# Editing a minibinder against an ADP-ribosyltransferase

The binder covered a largely helical surface of the target, an NAD(P)(+)–arginine ADP-ribosyltransferase from the Sar group. Leucine, isoleucine and tyrosine side chains formed the middle of this surface, with arginines along one edge and a glutamate and a serine on nearby strands. Every structure and binding effect described here was computed, and no binder was made or tested.

Target sequence, possibly a single domain: MLYTSNAIYKQLNTALRSEDRNKIKKYYPYLRLLFEALNRLPQQKRSLWRGIGVDLFDQYSVGSTITWWGVSSCTSDMQVAKNFMKGCGTACTFLTVNCKSAVDISKITFYGNEKESLLAPGTQLKVLNSSRKGKVAEITLEEVGRLVD

Starting binder, 74 residues: MSEFIKLLKKAGFSEDEAAILIAILILVVEELSSGSSSSEIRKDFREMLSIFSPEQQKAIEEVFEKLKKKFKSN

The two are predicted to dock like this:
């Protein structure tokens, strides 16, 4: 799976993290359509959860602000994120994300995963709490803004 | 919608990527149906396709055509 992925998110996120306009330019049509499509969907203040298969404890220091450069998928069902964590064979991270502008995509995923919301590219998140419980870093984030031009 | 997500996932998109692509395709179909032509959205859609592999482009176009039929029927 990891070695065969040609998924656009990986390529786009790498380009966005570089902040190199030449690397990002070919994605501008996609990004414009993405933002326009997201703007037509309901935005909600809510808590979301995400399980990540790597240890982010040292990178996510309490009081710091983290920017998620790409489109970020989070679940509105805490149990879904916890179930993801059961499949981790190594140290991993359980994120609680207190969002102001989560994008509800349930109408699009009506026949699929109905418990998914998205955070737009450039979402800024403040680290409120970070702790370890065994192999799991438990981190709480709060949306404080966006860097979108 | 599950049929569309399945088609896109078969071409190598994740479920999240497939959902976003469907949102974009619905936007494009709605612009075509409104009777007003947004040349920016049409141009962006054509240019967006160029960043995908041929297999991925085929899947996107198949979903696009199916969505067009669905909107005309409803």

At the start, the binder's second helix laid Ile20 and Ile24 against target Tyr30 and Leu34, and its Glu30 and Glu31 paired with target Arg40. The third helix placed Asp44 by target Arg32, Met48 by target Tyr30 and Leu33, and Ile51 by target Ile8 and Tyr27. Each round edited the current lead, the best design so far, and was compared with it.

## Round 1: D16K, E31Y, D44Y

Together, D16K, E31Y and D44Y were predicted to weaken binding. Binder Asp16 had sat near the like-charged target Glu116, and Lys16 formed a salt bridge there while keeping the hydrogen bond to target Ser73. The tyrosines, however, gave up the salt bridges to target Arg40 and Arg32, although both still lay against those arginines and Tyr31 hydrogen-bonded to Arg40. The lost charge pairing may have outweighed the gain. The starting design remained the current lead.

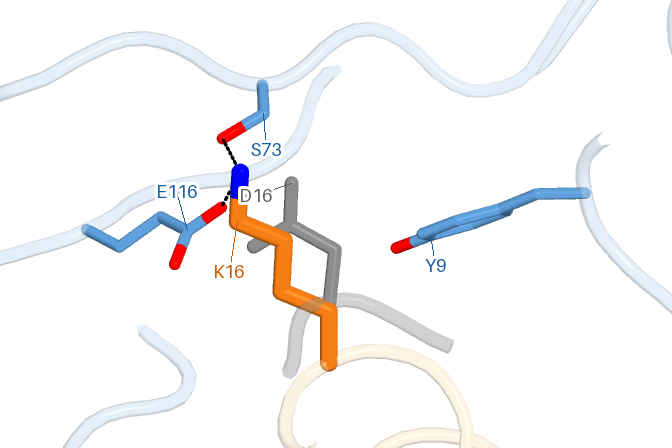
D16K beside target Tyr9, Ser73 and Glu116, with the old side chain in gray, the new one in orange and target residues in blue. These views use one predicted model apiece and draw its polar contacts as dashes; a bond that most other predictions lack is treated as absent in the text.

## Round 2: M1E, E15R, E31L

The modelled interface deteriorated with M1E, E15R and E31L. Binder Arg15 reached target Glu114 and Glu116, forming salt bridges where the glutamate had made no lasting contact. Glu1 lost the methionine's faint touch on target Ile108, and Leu31 only grazed target Arg40. Removing the acid at position 31 was a plausible cost, shared with round 1 but isolated in neither. The edits were dropped.

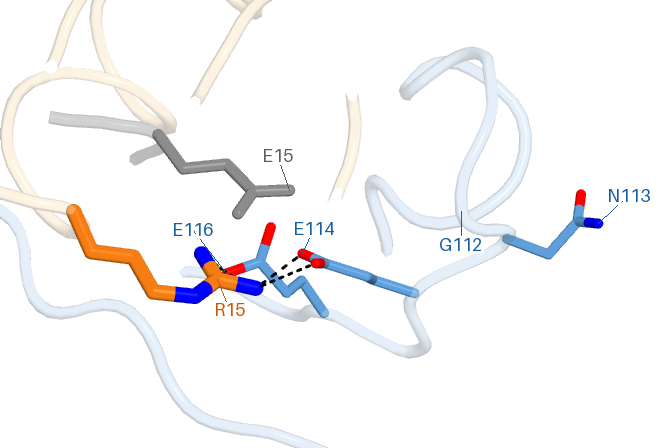
E15R near target Gly112, Asn113, Glu114 and Glu116.

## Round 3: F4Y

F4Y left predicted binding essentially unchanged. Neither ring at this position in the binder's first helix held a contact with the target, so the added hydroxyl apparently had no partner there. Phe4 stayed.

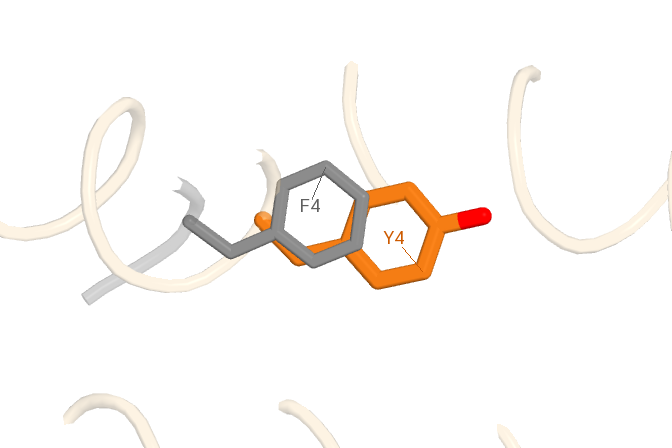
F4Y, with no target residue near enough to be drawn.

## Round 4: E15K, I51L, K70E

The combination of E15K, I51L and K70E was computed to be favorable. Binder Lys15 gained a salt bridge to target Glu114. Leu51 took over the isoleucine's contacts with target Ile8 and Tyr27, while position 70, in the fourth helix, stayed clear of the target. Replacing an acid with a base beside the target's glutamates was the most visible explanation, although Arg15 had bridged to them in an unfavorable combination. All three edits entered the current lead.

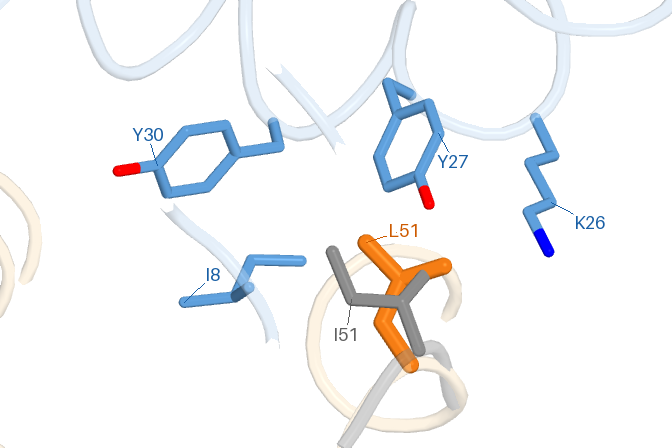
I51L among target Ile8, Lys26, Tyr27 and Tyr30.

## Round 5: I24S, V28F, E47L

For I24S, V28F and E47L, the predicted effect was strongly negative, and the binder could no longer be placed reliably. In the current lead, Ile24 rested on target Tyr30, Leu33 and Leu34, Val28 brushed target Leu33, and Glu47 lay against target Pro29. A small polar serine would cover that hydrophobic patch poorly, and a phenylalanine might crowd it, but these remained inferences. None of the edits was kept.

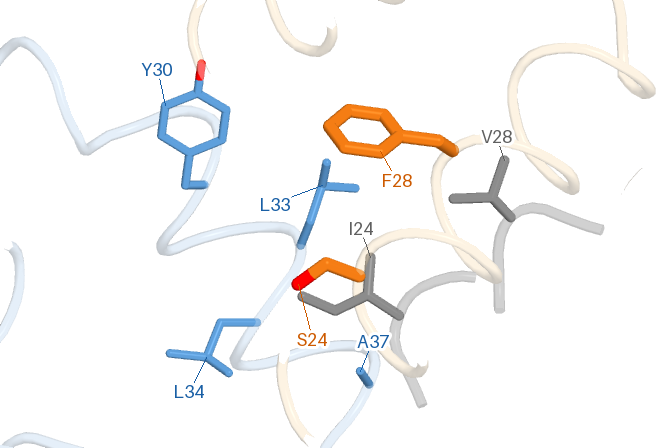
I24S and V28F with target Tyr30, Leu33, Leu34 and Ala37.

## Round 6: M1Y, S2Y, E17L

M1Y, S2Y and E17L were computed to be unfavorable. The tyrosines turned glancing contacts at the binder's N-terminus into fuller ones, Tyr1 with target Ile108 and Tyr2 with target Phe110 and Tyr111. Leu17 met target Ile8 in place of Asn6 and Tyr9, which the glutamate had touched. These contacts did not explain the decline, and the current lead stood.

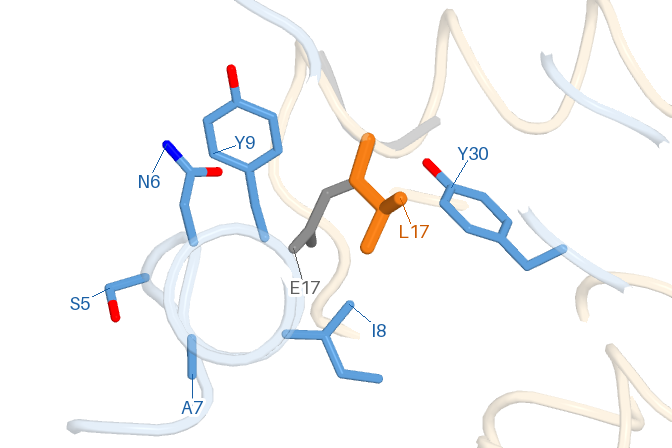
E17L beside target Asn6, Ile8, Tyr9 and Tyr30.

## Round 7: I5L, D44I, M48H

With I5L, D44I and M48H, the modelled interface deteriorated sharply, leaving no trustworthy binding arrangement. Binder Ile5 had only skimmed target Ile108 and Thr109, so the third-helix edits seemed likelier causes. Isoleucine could not reproduce Asp44's salt bridge to target Arg32, and a rigid histidine ring might fit poorly where the flexible Met48 lay across target Tyr30 and Leu33. The set was discarded.

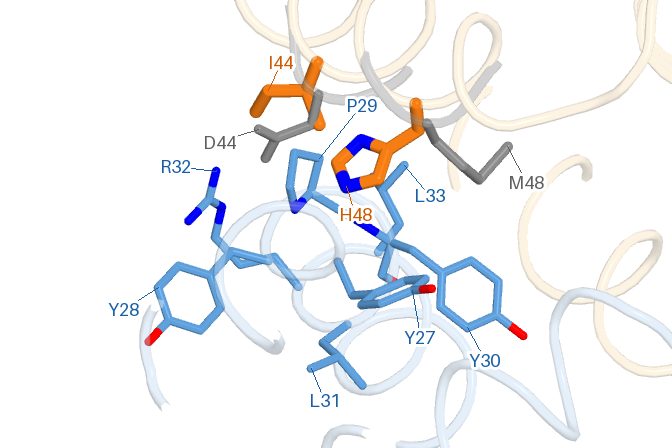
M48H and D44I laid onto the earlier design's pose, near target Pro29, Tyr30, Arg32 and Leu33.

## Round 8: A23K, D44F, M48A

A23K, D44F and M48A were predicted to weaken binding greatly. No dependable complex emerged, so only the old contacts offered clues. Binder Ala23 had faced target Ala37, Leu41 and Ile108, a nonpolar setting for a long, charged lysine. Phe44 removed the acid opposite target Arg32, and Ala48 was probably too short to cover target Tyr30 and Leu33. Any of these could have contributed, and none was carried forward.

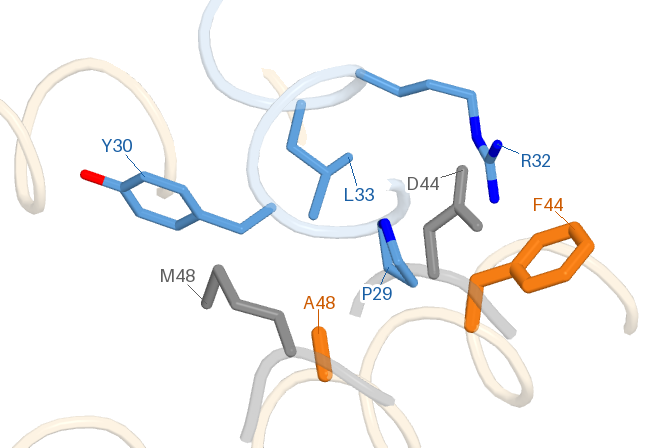
D44F and M48A superposed on the earlier design's pose, with target Pro29, Tyr30, Arg32 and Leu33.

## Round 9: I5V, D16N, E30R

The net predicted effect of I5V, D16N and E30R was neutral. Binder Asn16 removed the negative charge near target Glu116 and hydrogen-bonded to target Ser73. Arg30 forfeited the salt bridge to target Arg40, and Val5 lost a marginal contact. A gain and a loss may have cancelled, or each may have mattered little. The current lead was retained.

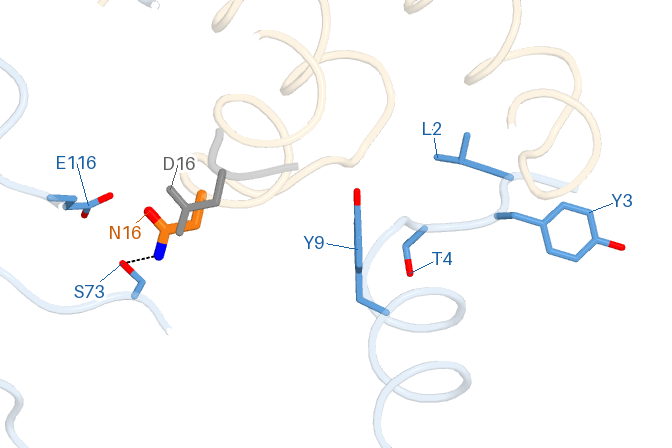
D16N near target Tyr9, Ser73 and Glu116.

## Round 10: I20L

I20L made no appreciable difference to the modelled interface. Binder Leu20 kept the isoleucine's contacts with target Val71 and Leu118 and also reached target Leu34. The site seemed to accept either shape of this equally sized side chain, and Ile20 was kept.

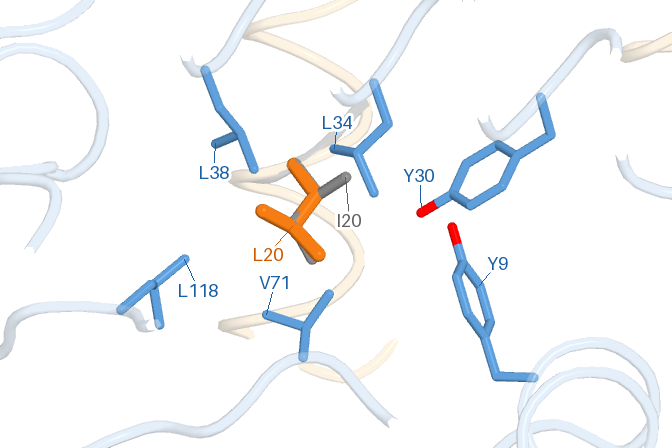
I20L among target Tyr9, Leu34, Val71 and Leu118.

## Round 11: L51D

On its own, L51D was computed to be highly unfavorable. Binder Leu51 had nestled against target Ile8 and Tyr27, whereas the aspartate left both and hardly reached target Lys26. A short, charged side chain is costly to remove from water and covers little nonpolar surface, which probably explained why this site took leucine or isoleucine so much better. Leu51 stayed.

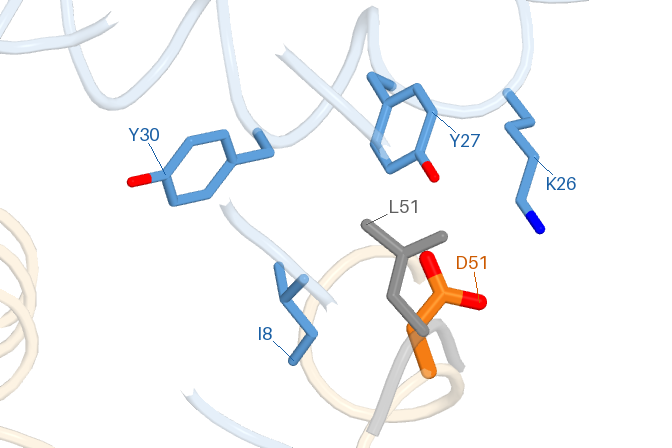
L51D with target Ile8, Lys26, Tyr27 and Tyr30.

## Round 12: S14L, A23W, M48I

S14L, A23W and M48I had a large negative predicted effect, and the binder's position became uncertain. Binder Ser14 had been a loop residue just touching target Thr4. Tryptophan may have been too bulky for the space between binder Ala23 and target Ala37, Leu41 and Ile108, and a branched Ile48 may not have matched methionine's reach. As in round 8, positions 23 and 48 changed together, so their effects could not be separated. The edits were dropped.

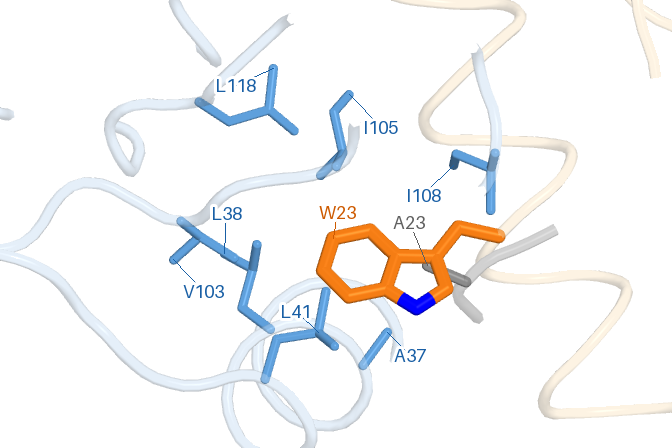
A23W facing target Ala37, Leu41, Ile105 and Ile108.

## Round 13: M48Q

Predicted binding held about level with M48Q. Binder Gln48 preserved the contacts with target Tyr30 and Leu33 and added target Pro29. Glutamine is polar but resembles methionine in length and flexibility, suggesting that shape mattered more here than strict hydrophobicity. The current lead kept Met48.

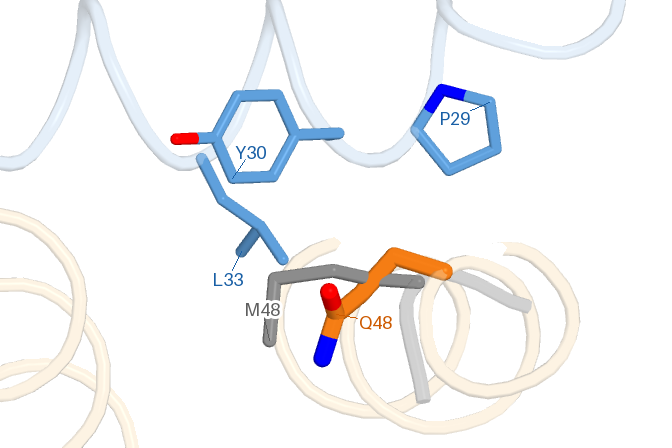
M48Q against target Pro29, Tyr30 and Leu33.

## Round 14: E17S

The predicted effect of E17S was negligible. Binder Ser17 still touched target Tyr9 but no longer reached target Asn6. Neither the glutamate's charge nor its length appeared essential, and the edit was not adopted.

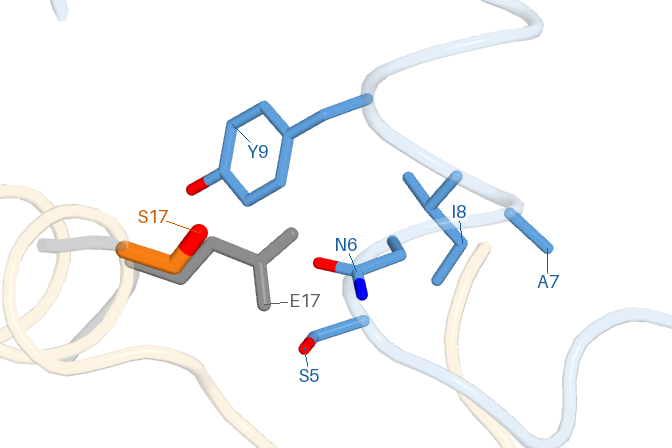
E17S beside target Asn6, Ile8 and Tyr9.

## Round 15: I5E, A19L, I26V

The modelled interface improved with I5E, A19L and I26V. Binder Ala19 had only brushed target Ile108 and Thr109, while the longer Leu19 settled against target Ile105. Val26 met target Ile108 and Phe110, where the isoleucine had made no lasting contact, and Glu5 gave up a faint touch on the target. Elsewhere, binder Phe4 reached target Phe110 and Lys15 paired with target Glu116. Better coverage of this hydrophobic loop region was a likely reason, though no single edit could be credited. This variant became the current lead.

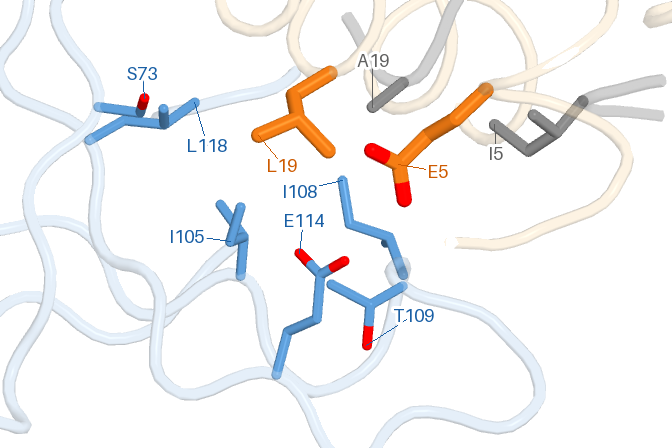
A19L and I5E near target Ile105, Ile108, Thr109 and Leu118.

## Round 16: F52R

F52R was predicted to weaken binding severely. Binder Phe52, in the loop after the third helix, had rested on target Ile8 and Tyr9. The binder now shifted, and Arg52 hydrogen-bonded to the backbone of target Thr109 instead. Binder Lys15, Asp16 and Glu17 also lost contacts with target Glu116, Ser73 and Tyr9, respectively. The nonpolar ring had apparently helped hold the whole binder in place, and it was retained.

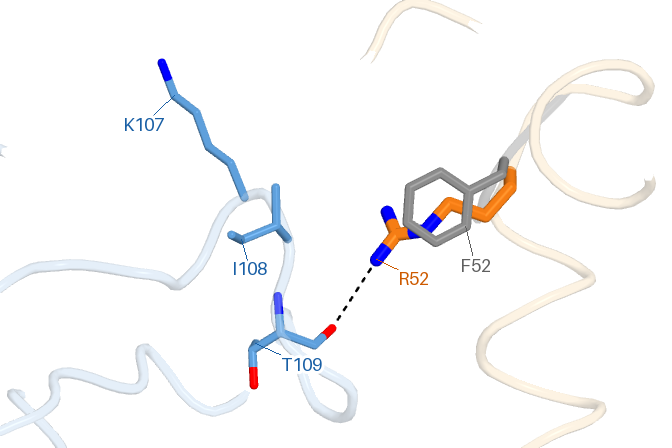
F52R, with the old binder laid onto the new pose, near target Lys107, Ile108 and Thr109.

## Round 17: I20A

The predicted effect of I20A was positive. Binder Ala20 kept the contact with target Val71 but gave up target Leu34. Meanwhile, binder Asp16 gained contact with target Val71, Leu19 with target Leu118 and Leu51 with target Lys26, while Ile22 and Val26 left target Phe110. A smaller side chain may have let its neighbors settle closer, which would also fit the lack of gain from the same-sized leucine in round 10. Ala20 joined the current lead.

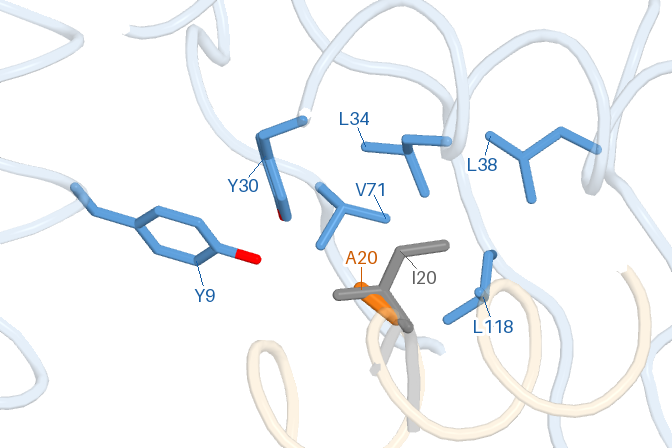
I20A among target Tyr9, Leu34, Val71 and Leu118.

## Round 18: D44W, E47Y, M48V

D44W, E47Y and M48V were computed to be unfavorable. Binder Trp44 lay against target Pro29, Arg32 and Leu33 but could not form the salt bridge to Arg32. Tyr47 added a hydrogen bond to the backbone of target Lys26, while the shorter Val48 traded target Leu33 for Pro29. Binder Leu51 also lost target Tyr27. The larger rings apparently did not make up for these losses, and the edits were not kept.

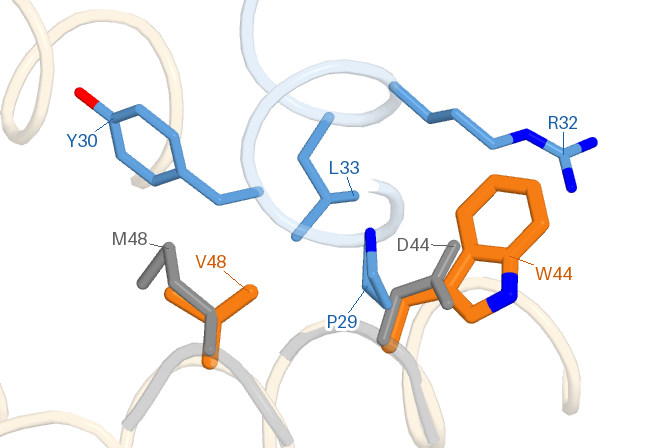
D44W and M48V with target Pro29, Tyr30, Arg32 and Leu33.

## The resulting design

The best design was the round 17 variant, carrying I5E, E15K, A19L, I20A, I26V, I51L and K70E. It was predicted to bind far better than the starting design, with a confidently modelled interface.

Final binder: MSEFEKLLKKAGFSKDEALALIAILVLVVEELSSGSSSSEIRKDFREMLSLFSPEQQKAIEEVFEKLKKEFKSN

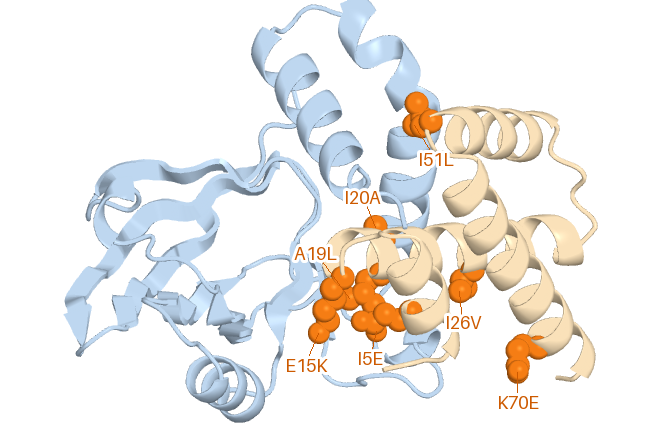
The whole final complex, with the target in pale blue, the binder in pale orange and side chains that differ from the start as orange spheres.

## What this target wants from a binder

The predictions favored hydrophobic side chains at binder positions 51 and 52, around target Ile8 and Tyr27. Leucine or isoleucine suited 51 and phenylalanine suited 52, whereas aspartate at 51 or arginine at 52 was very costly even alone. At position 20, by target Val71, alanine was preferred to isoleucine in a binder that already had Leu19. Position 48, over target Tyr30 and Leu33, accepted the long, unbranched methionine or glutamine.

Evidence from combined edits was less certain. It favored Leu19 and Val26 against target Ile105, Leu118 and Ile108, Ile24 over the central helical patch, and a small residue at 23. Around the rim, it favored Lys15 near target Glu114 and Glu116, Glu31 opposite target Arg40, and Asp44 opposite target Arg32. Binder Asp16 ended up hydrogen-bonded to target Ser73 and paired with target Arg50, while position 17 tolerated serine.

The predictions argued against putting charges into the nonpolar sites, and every combination that replaced the acid at 31 or 44, or enlarged Ala23, fared worse. Extra aromatic contacts did not ensure stronger predicted binding, and at position 20 the smallest side chain tried did best.